The starting design was an antibody Fv modelled against a bacterial CsbD-like domain-containing protein, with loops from both of its chains gathered around the target's loops and the helices beside them.

Target sequence: MNWDQAEGKWDQLKGEAQKQWGKLTGDDVEQAKGNREQLAGKLQERYGHSKEEAQREVDDWIARH

Starting design: VH: QVQLVQSGAEVKKPGSSVKVSCKASGGSLSDSNVSWVRQAPGQGLEWMGWIIPSEGRTNYAQKFQGRVIITADESSNTAYMELNSLKSEDTAVYYCAKREYLEIRGGGGRYVAVIAIWGQGTMVTVSS VL: DIVLTQTPLSLPVSLGDQASISCRSSQSIDEGSYDGDLHWYLQKPGQSPKLLIYKVSNRASGVPDRFSGSGSGTDFTLKISRVEAEDLGVYFCSQSVGAEGLTFGAGTKLELK

Predicted starting complex, target first:
Amino acid sequence: MNWDQAEGKWDQLKGEAQKQWGKLTGDDVEQAKGNREQLAGKLQERYGHSKEEAQREVDDWIARH
Amino acid sequence: QVQLVQSGAEVKKPGSSVKVSCKASGGSLSDSNVSWVRQAPGQGLEWMGWIIPSEGRTNYAQKFQGRVIITADESSNTAYMELNSLKSEDTAVYYCAKREYLEIRGGGGRYVAVIAIWGQGTMVTVSS
Amino acid sequence: DIVLTQTPLSLPVSLGDQASISCRSSQSIDEGSYDGDLHWYLQKPGQSPKLLIYKVSNRASGVPDRFSGSGSGTDFTLKISRVEAEDLGVYFCSQSVGAEGLTFGAGTKLELK
Repeated sequence: MNWDQAEGKWDQLKGEAQKQWGKLTGDDVEQAKGNREQLAGKLQERYGHSKEEAQREVDDWIARH
Repeated sequence: QVQLVQSGAEVKKPGSSVKVSCKASGGSLSDSNVSWVRQAPGQGLEWMGWIIPSEGRTNYAQKFQGRVIITADESSNTAYMELNSLKSEDTAVYYCAKREYLEIRGGGGRYVAVIAIWGQGTMVTVSS
Repeated sequence: DIVLTQTPLSLPVSLGDQASISCRSSQSIDEGSYDGDLHWYLQKPGQSPKLLIYKVSNRASGVPDRFSGSGSGTDFTLKISRVEAEDLGVYFCSQSVGAEGLTFGAGTKLELK
């Protein structure tokens, strides 16, 4: 799936994001709204990732869905 | 493969400062989380802080807040740790360490960032 | 802060023995539906730590299959099915607290009887 599709399907996907990233809060997941940069930003905040690490991780995740 | 090479051993007097370097080869540090970890003789490992060189973003363990400064120079692919107001209990081997992005087996293509690459360590001795 | 408590602190063995090292965290470190960020390192005398096991049960590259990790929640175990001389040293468990850094157990020294 691409990120435009993820944005449109976020209500269906956010439960999977919560399962994937246990350090994210429910508010973090809601605030991401299926946006690539927003979700990566939450990973930077909660996991101490660089921007590049966070973007790679979210891209790898969405590619599996 | 990335390798981390640290500066040589140092002997310091109490009240002085030390700055240890950590140069990477075989890959860039710029977009990595680089940690500093120390180990006093015969003791365990203690995380001091991390830096993301491309962002200049740092986080320090509370114990070292106000005494430690972690920096990086992207042009030389080198991270630095400076520890000020040295005391004898700061005598330790200081390591830099870099996270790798490793695949989780059976994880459906999931990955985790975990510290897997360590420098050789730098002994810092603080004595009067 | 999460505290990691390792037991035993010293583990005398004979070569060929099975060894088991425990790491207990002060609170659950599970990650959603997946294993937590619990890792194991071996430090041989005079050397830097080396990654053995990451994310509870994943062997790092080059680590023999006689090493295995297991556990969940607060209780984690590293097992060595048949100890070899090259396995001697100090084993550390480690947990990532995300952006707040890392914690380490005090270490378990695996040594000959």

Binder residues carry H: for the heavy chain or L: for the light chain, and are numbered sequentially along each chain. Residues without a prefix belong to the target, so H49 is a target histidine. All structures and effects here are computational predictions, unconfirmed by experiment.

The heavy chain held the target loop from G48 to S50. H:W50 lay against G48 and H:I52 against S50, while H:N33, H:R57 and H:E55 hydrogen-bonded to the backbone of G48, H49 and K51, respectively. In CDR-H3, H:R99 bonded to the same loop and formed a salt bridge with E53, and H:Y101 reached along the following helix. On the light chain, L:E31 and L:D37 paired with K23, and L:A99 made a backbone hydrogen bond with R46. This design served as the parent sequence until a mutant improved on it.

The first mutation, L:D37Y in CDR-L1, lowered predicted affinity. The aspartate had formed a salt bridge with K23, whereas the tyrosine only grazed Y47. A neutral ring apparently could not make up for the loss of a negative charge beside the lysine.

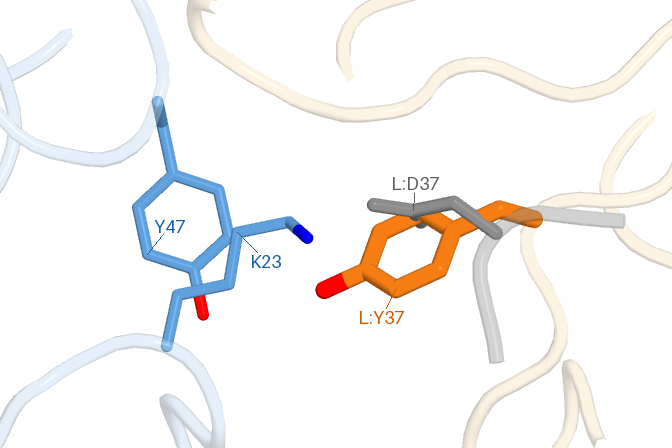
L:D37Y near target K23 and Y47, with the old side chain in gray, the new one in orange and target residues in blue. Only one of the repeated predictions is pictured each time, with dashes for its possible hydrogen bonds; the discussion ignores those that don't recur across predictions.

H:I52Y, in CDR-H2, was predicted to be strongly deleterious. Isoleucine had rested against S50, and with tyrosine the complex had no reliable pose. The larger ring may not fit so close to the target loop, though no specific clash could be read from such an uncertain model.

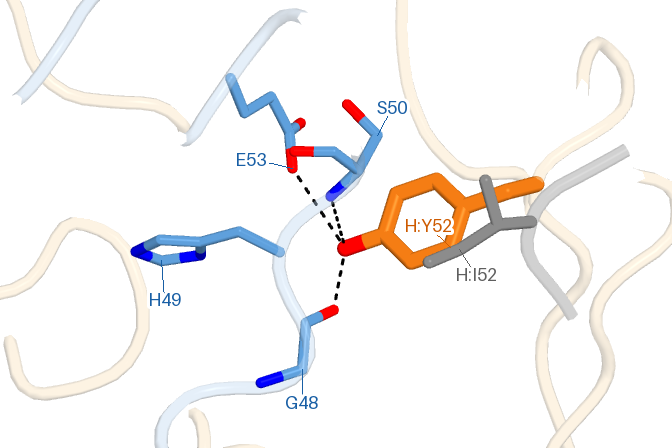
H:I52Y with target G48, H49, S50 and E53.

The CDR-H1 mutant H:N33D underperformed badly in silico. The asparagine had hydrogen-bonded to the backbone of G48, and the mutant could not be placed on the target with confidence. Aspartate has nearly the same shape, but it adds a charge and cannot donate a hydrogen bond to a backbone carbonyl, which may explain the loss.

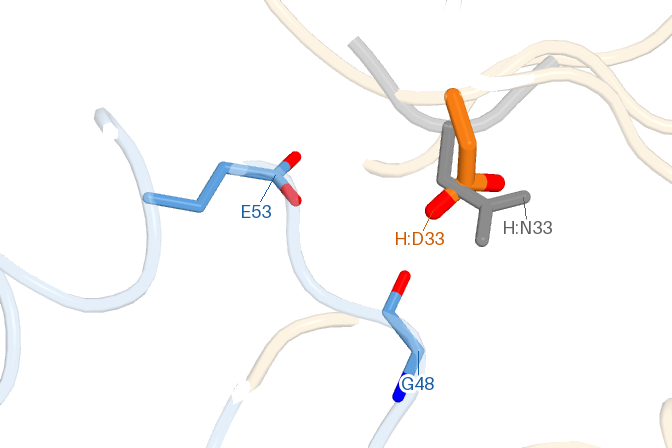
H:N33D laid onto the parent's pose, with target G48 and E53.

In CDR-L3, L:G98Y was predicted to destabilize the complex. The glycine had lightly brushed K23, R46, Y47 and G48. Tyrosine packed against K23 and Y47, but the hydrogen bond from H:Y101 to D60 disappeared. Added bulk here may have shifted the fit elsewhere.

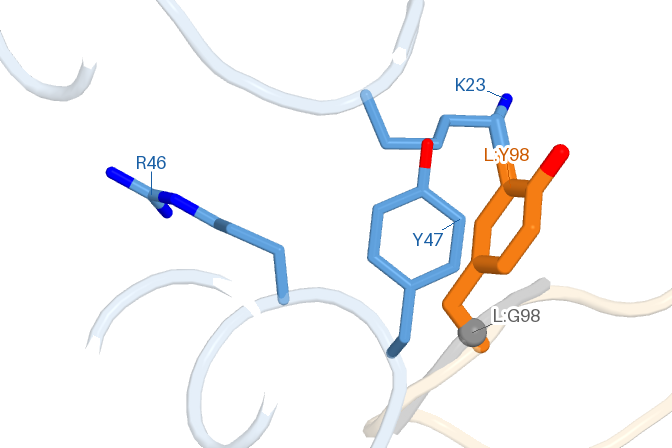
L:G98Y beside target K23, R46 and Y47.

Predicted affinity also fell with H:R57G in CDR-H2. The arginine's hydrogen bond to the H49 backbone was lost, and glycine made no lasting contact. Nearby, H:S32 settled against E53 while H:D31 lost its packing with E52. The long side chain probably helped secure the target loop.

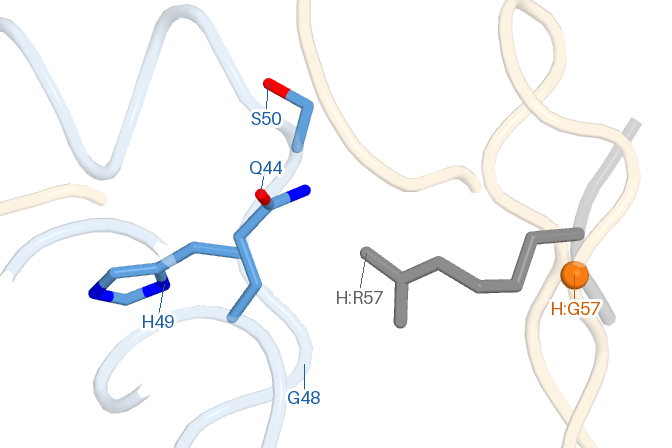
H:R57G with target Q44, G48, H49 and S50.

L:G98P was predicted to be deleterious. Of the residues that glycine had skimmed, proline kept only a faint contact with R46, and neighboring L:A99 lost its backbone hydrogen bond to that residue. Together with the tyrosine result, this suggested that the loop benefits from glycine's small size or backbone freedom.

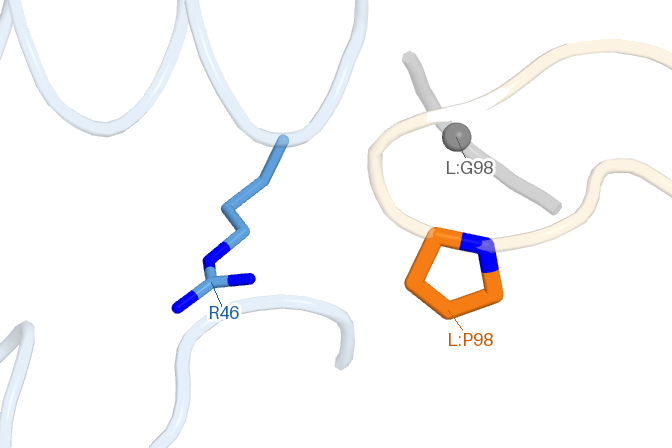
L:G98P near target R46, with the old binder laid onto the new pose.

One position earlier, L:V97L outperformed the parent sequence in silico. Valine had just reached K23, while leucine lightly touched R46 as well, and L:A99 now packed against R46. The longer nonpolar side chain may have seated CDR-L3 better. That came despite losses in the heavy chain: H:R99 gave up its salt bridge with E53, and H:Y101 its contacts with R56 and D60. The mutant became the new parent sequence.

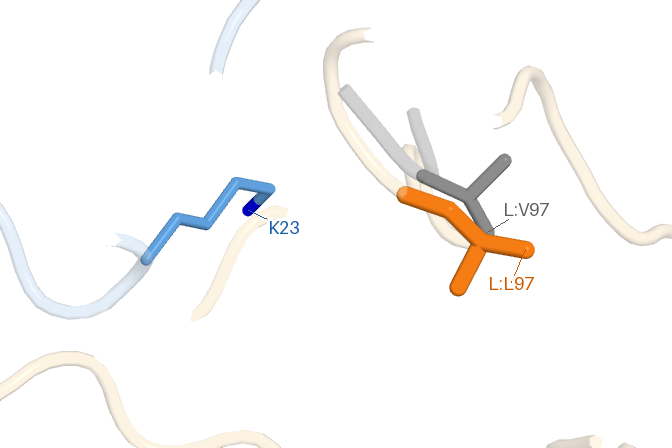
L:V97L next to target K23.

Changing that leucine again, with L:L97M, was predicted to be neutral. Methionine made the same glancing contacts with K23 and R46, and H:R99 regained its bond to the G48 backbone and its salt bridge with E53, to no net advantage. The two nonpolar residues seemed interchangeable, and leucine stayed.

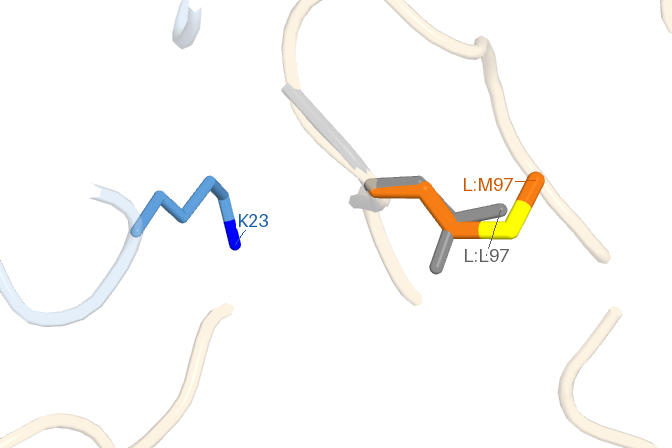
L:L97M next to target K23.

With L:L97Q, predicted affinity was lower. Glutamine also skimmed K23 and R46, so the contacts did not explain the drop. Since it resembles methionine in length but is polar, the position probably prefers a hydrophobic side chain.

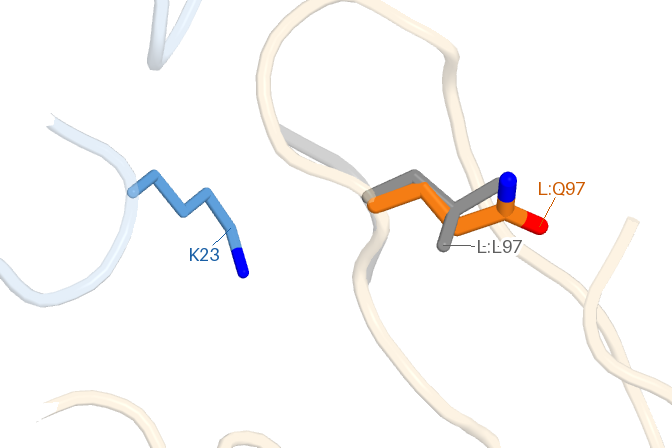
L:L97Q next to target K23.

L:S33D, in CDR-L1, left predicted affinity about the same. In the current parent the serine made only slight contact with K19. Aspartate packed against that lysine and formed a salt bridge with it, and H:Y101 returned to R56. An ion pair can be worth little when both partners must shed water to form it, as may have happened here.

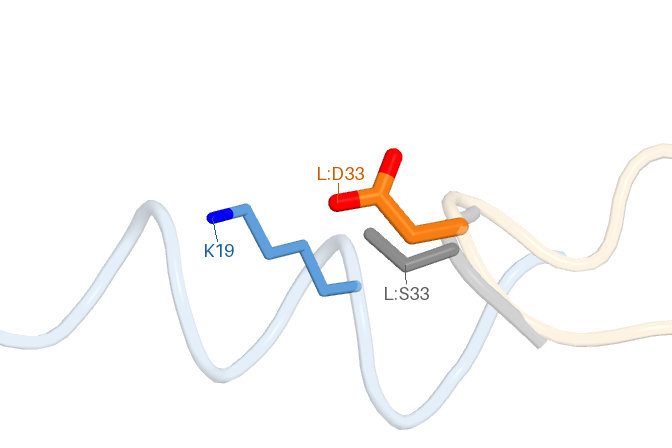
L:S33D beside target K19.

The nonpolar alternative, L:S33V, was likewise neutral in silico. Like serine, valine hardly met K19. With polar, charged and hydrophobic residues all faring alike, this side chain appeared to matter little, and serine was retained.

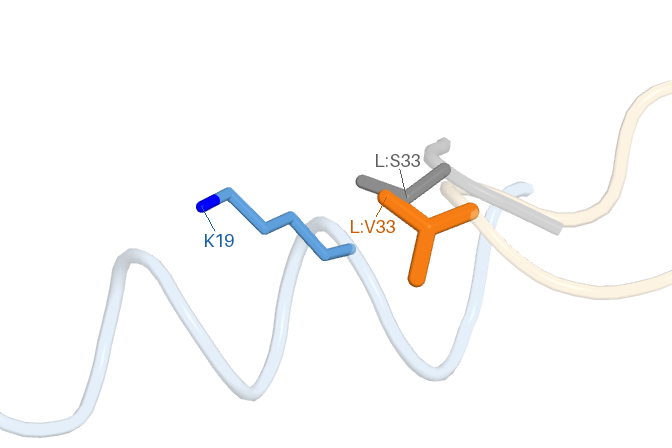
L:S33V beside target K19.

H:Y111R, in CDR-H3, was predicted to be beneficial. Neither tyrosine nor arginine made a persistent contact with the target, but the adjacent H:R110 gained a hydrogen bond to the backbone of Q20. The effect was presumably indirect, perhaps through the shape of the loop. The mutation joined L:V97L in the parent sequence.

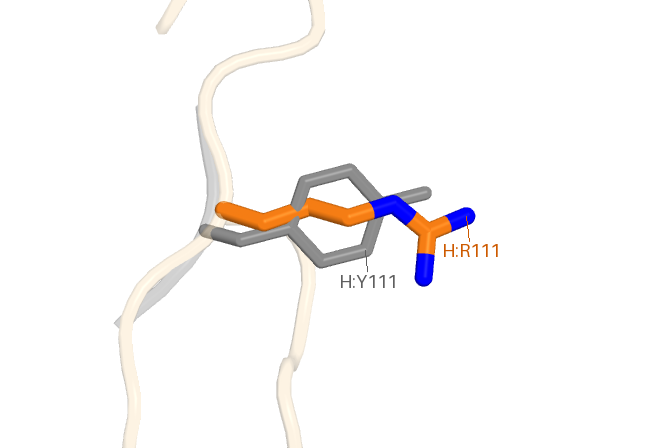
H:Y111R, with no target residue close enough to be drawn.

Predicted affinity dropped sharply with L:A99W in CDR-L3. Tryptophan kept the backbone hydrogen bond with R46 but packed against G48, where alanine had packed against R46. Across the interface, H:D31 lost its backbone bond to S50 and its contact with E52, while H:S32 bonded to E53 and H:R110 met R64. The bulky ring seems to have pushed the target into a less favorable position.

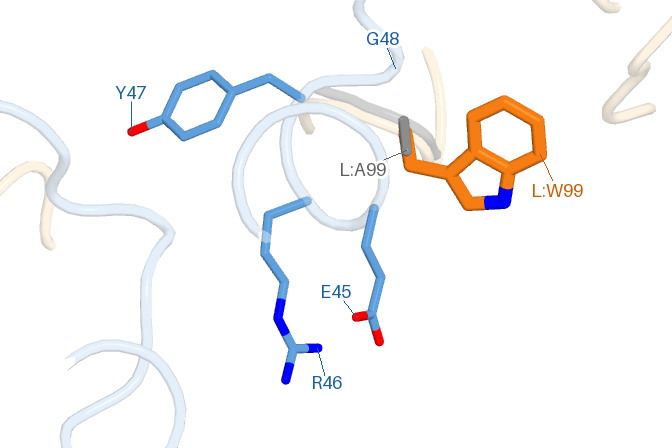
L:A99W with target E45, R46, Y47 and G48.

H:I52D was predicted to destabilize the complex severely. Aspartate still lay against S50, as isoleucine had, and added a hydrogen bond to the K51 backbone. New contacts also formed between H:S32 and E53, H:N33 and S50, and H:E55 and Q44, but H:D31 came away from S50 and E52. Burying a charge here was probably costly. Alongside the tyrosine mutant, this pointed to a need for a nonpolar side chain of moderate size.

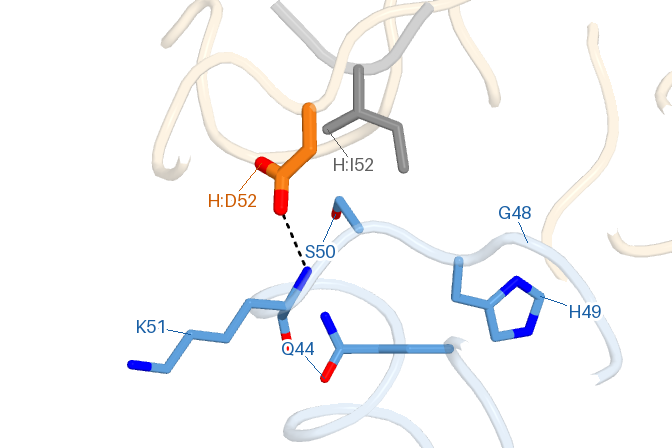
H:I52D with target Q44, G48, H49, S50 and K51.

In CDR-H1, H:D31N made no appreciable difference to predicted affinity. The aspartate had sat close to the similarly charged E52. Asparagine replaced that pairing with a hydrogen bond, while keeping both the packing against E52 and the backbone bond to S50. The repulsion had evidently cost little, and the parent sequence was unchanged.

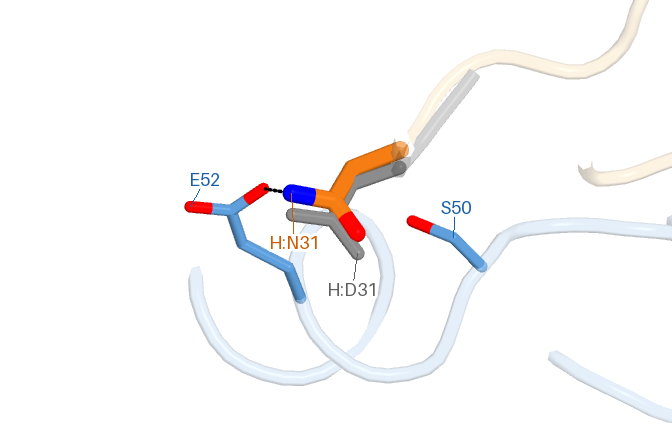
H:D31N beside target S50 and E52.

The CDR-H2 mutant H:W50L fell far below the parent in silico. Tryptophan had covered G48, and with leucine no dependable pose emerged. Glycine leaves its backbone open to a flat ring, and the smaller, branched leucine probably could not supply that surface.

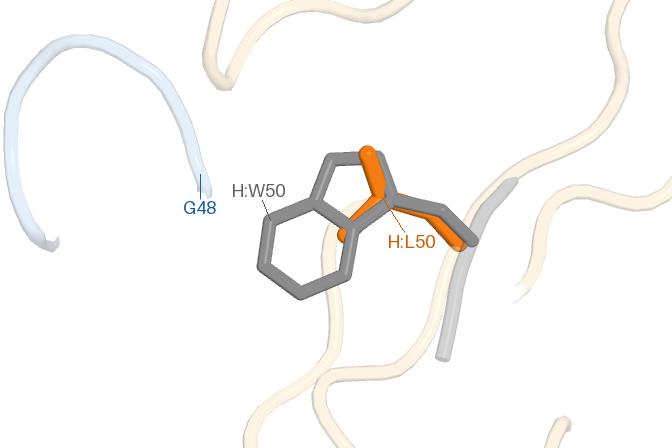
H:W50L near target G48.

H:Y101W, in CDR-H3, raised predicted affinity. By this point the tyrosine was packing only against E53. Tryptophan spread across H49, E53 and E57 and hydrogen-bonded to E53. The indole offers both a broader face and an NH donor, which plausibly suits this patch where the loop meets an acidic helix. The mutation was carried forward.

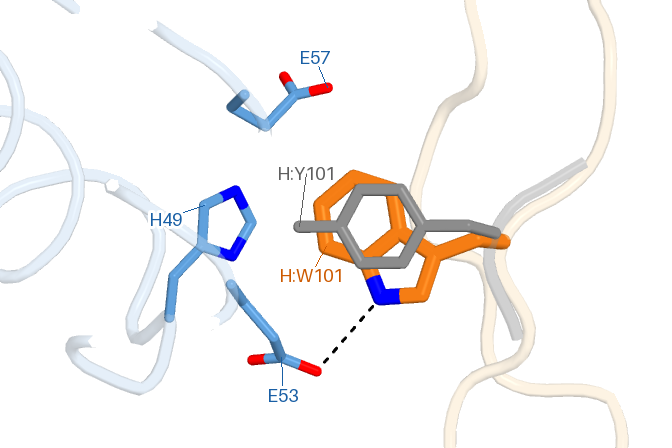
H:Y101W with target H49, E53 and E57.

The best design combined L:V97L, H:Y111R and H:Y101W. Its predicted affinity was much higher than that of the starting design, and its interface was modelled with confidence.

Final design: VH: QVQLVQSGAEVKKPGSSVKVSCKASGGSLSDSNVSWVRQAPGQGLEWMGWIIPSEGRTNYAQKFQGRVIITADESSNTAYMELNSLKSEDTAVYYCAKREWLEIRGGGGRRVAVIAIWGQGTMVTVSS VL: DIVLTQTPLSLPVSLGDQASISCRSSQSIDEGSYDGDLHWYLQKPGQSPKLLIYKVSNRASGVPDRFSGSGSGTDFTLKISRVEAEDLGVYFCSQSLGAEGLTFGAGTKLELK

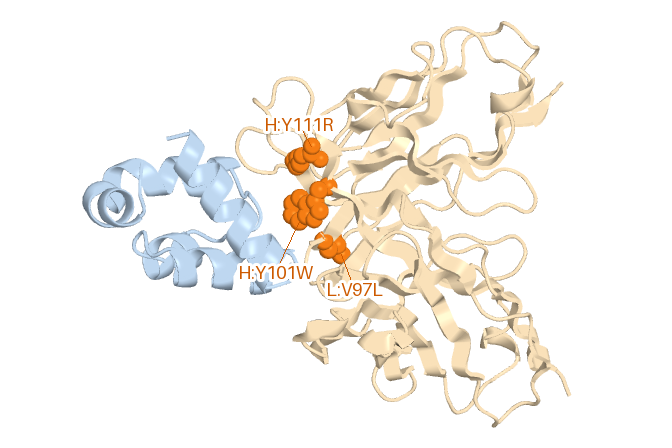
The whole final complex, with the target in pale blue, the binder in pale orange and the side chains that differ from the start as orange spheres.

For this target, the predictions favored above all a close fit around the loop from G48 to S50. That meant a broad aromatic at H:50 over G48, a medium-sized hydrophobic residue at H:52 against S50, and a neutral amide at H:33 and arginine at H:57 to bond with the target's backbone. Tryptophan at H:101 extended the fit onto E53 and E57. H:R99 and L:E31 also made salt bridges and hydrogen bonds in the final model, though neither was tested by mutation.

On the light chain, the predictions favored an acidic residue at L:37 facing K23, leucine or methionine at L:97, glycine at L:98, and the small alanine at L:99 beside R46. Arginine was preferred to tyrosine at H:111 even without direct contact, while L:33 and H:31 tolerated the substitutions tried. The changes to avoid were negative charge at H:33 or H:52, large rings at H:52, L:37, L:98 or L:99, proline at L:98, a polar residue at L:97, and smaller side chains at H:50 or H:57.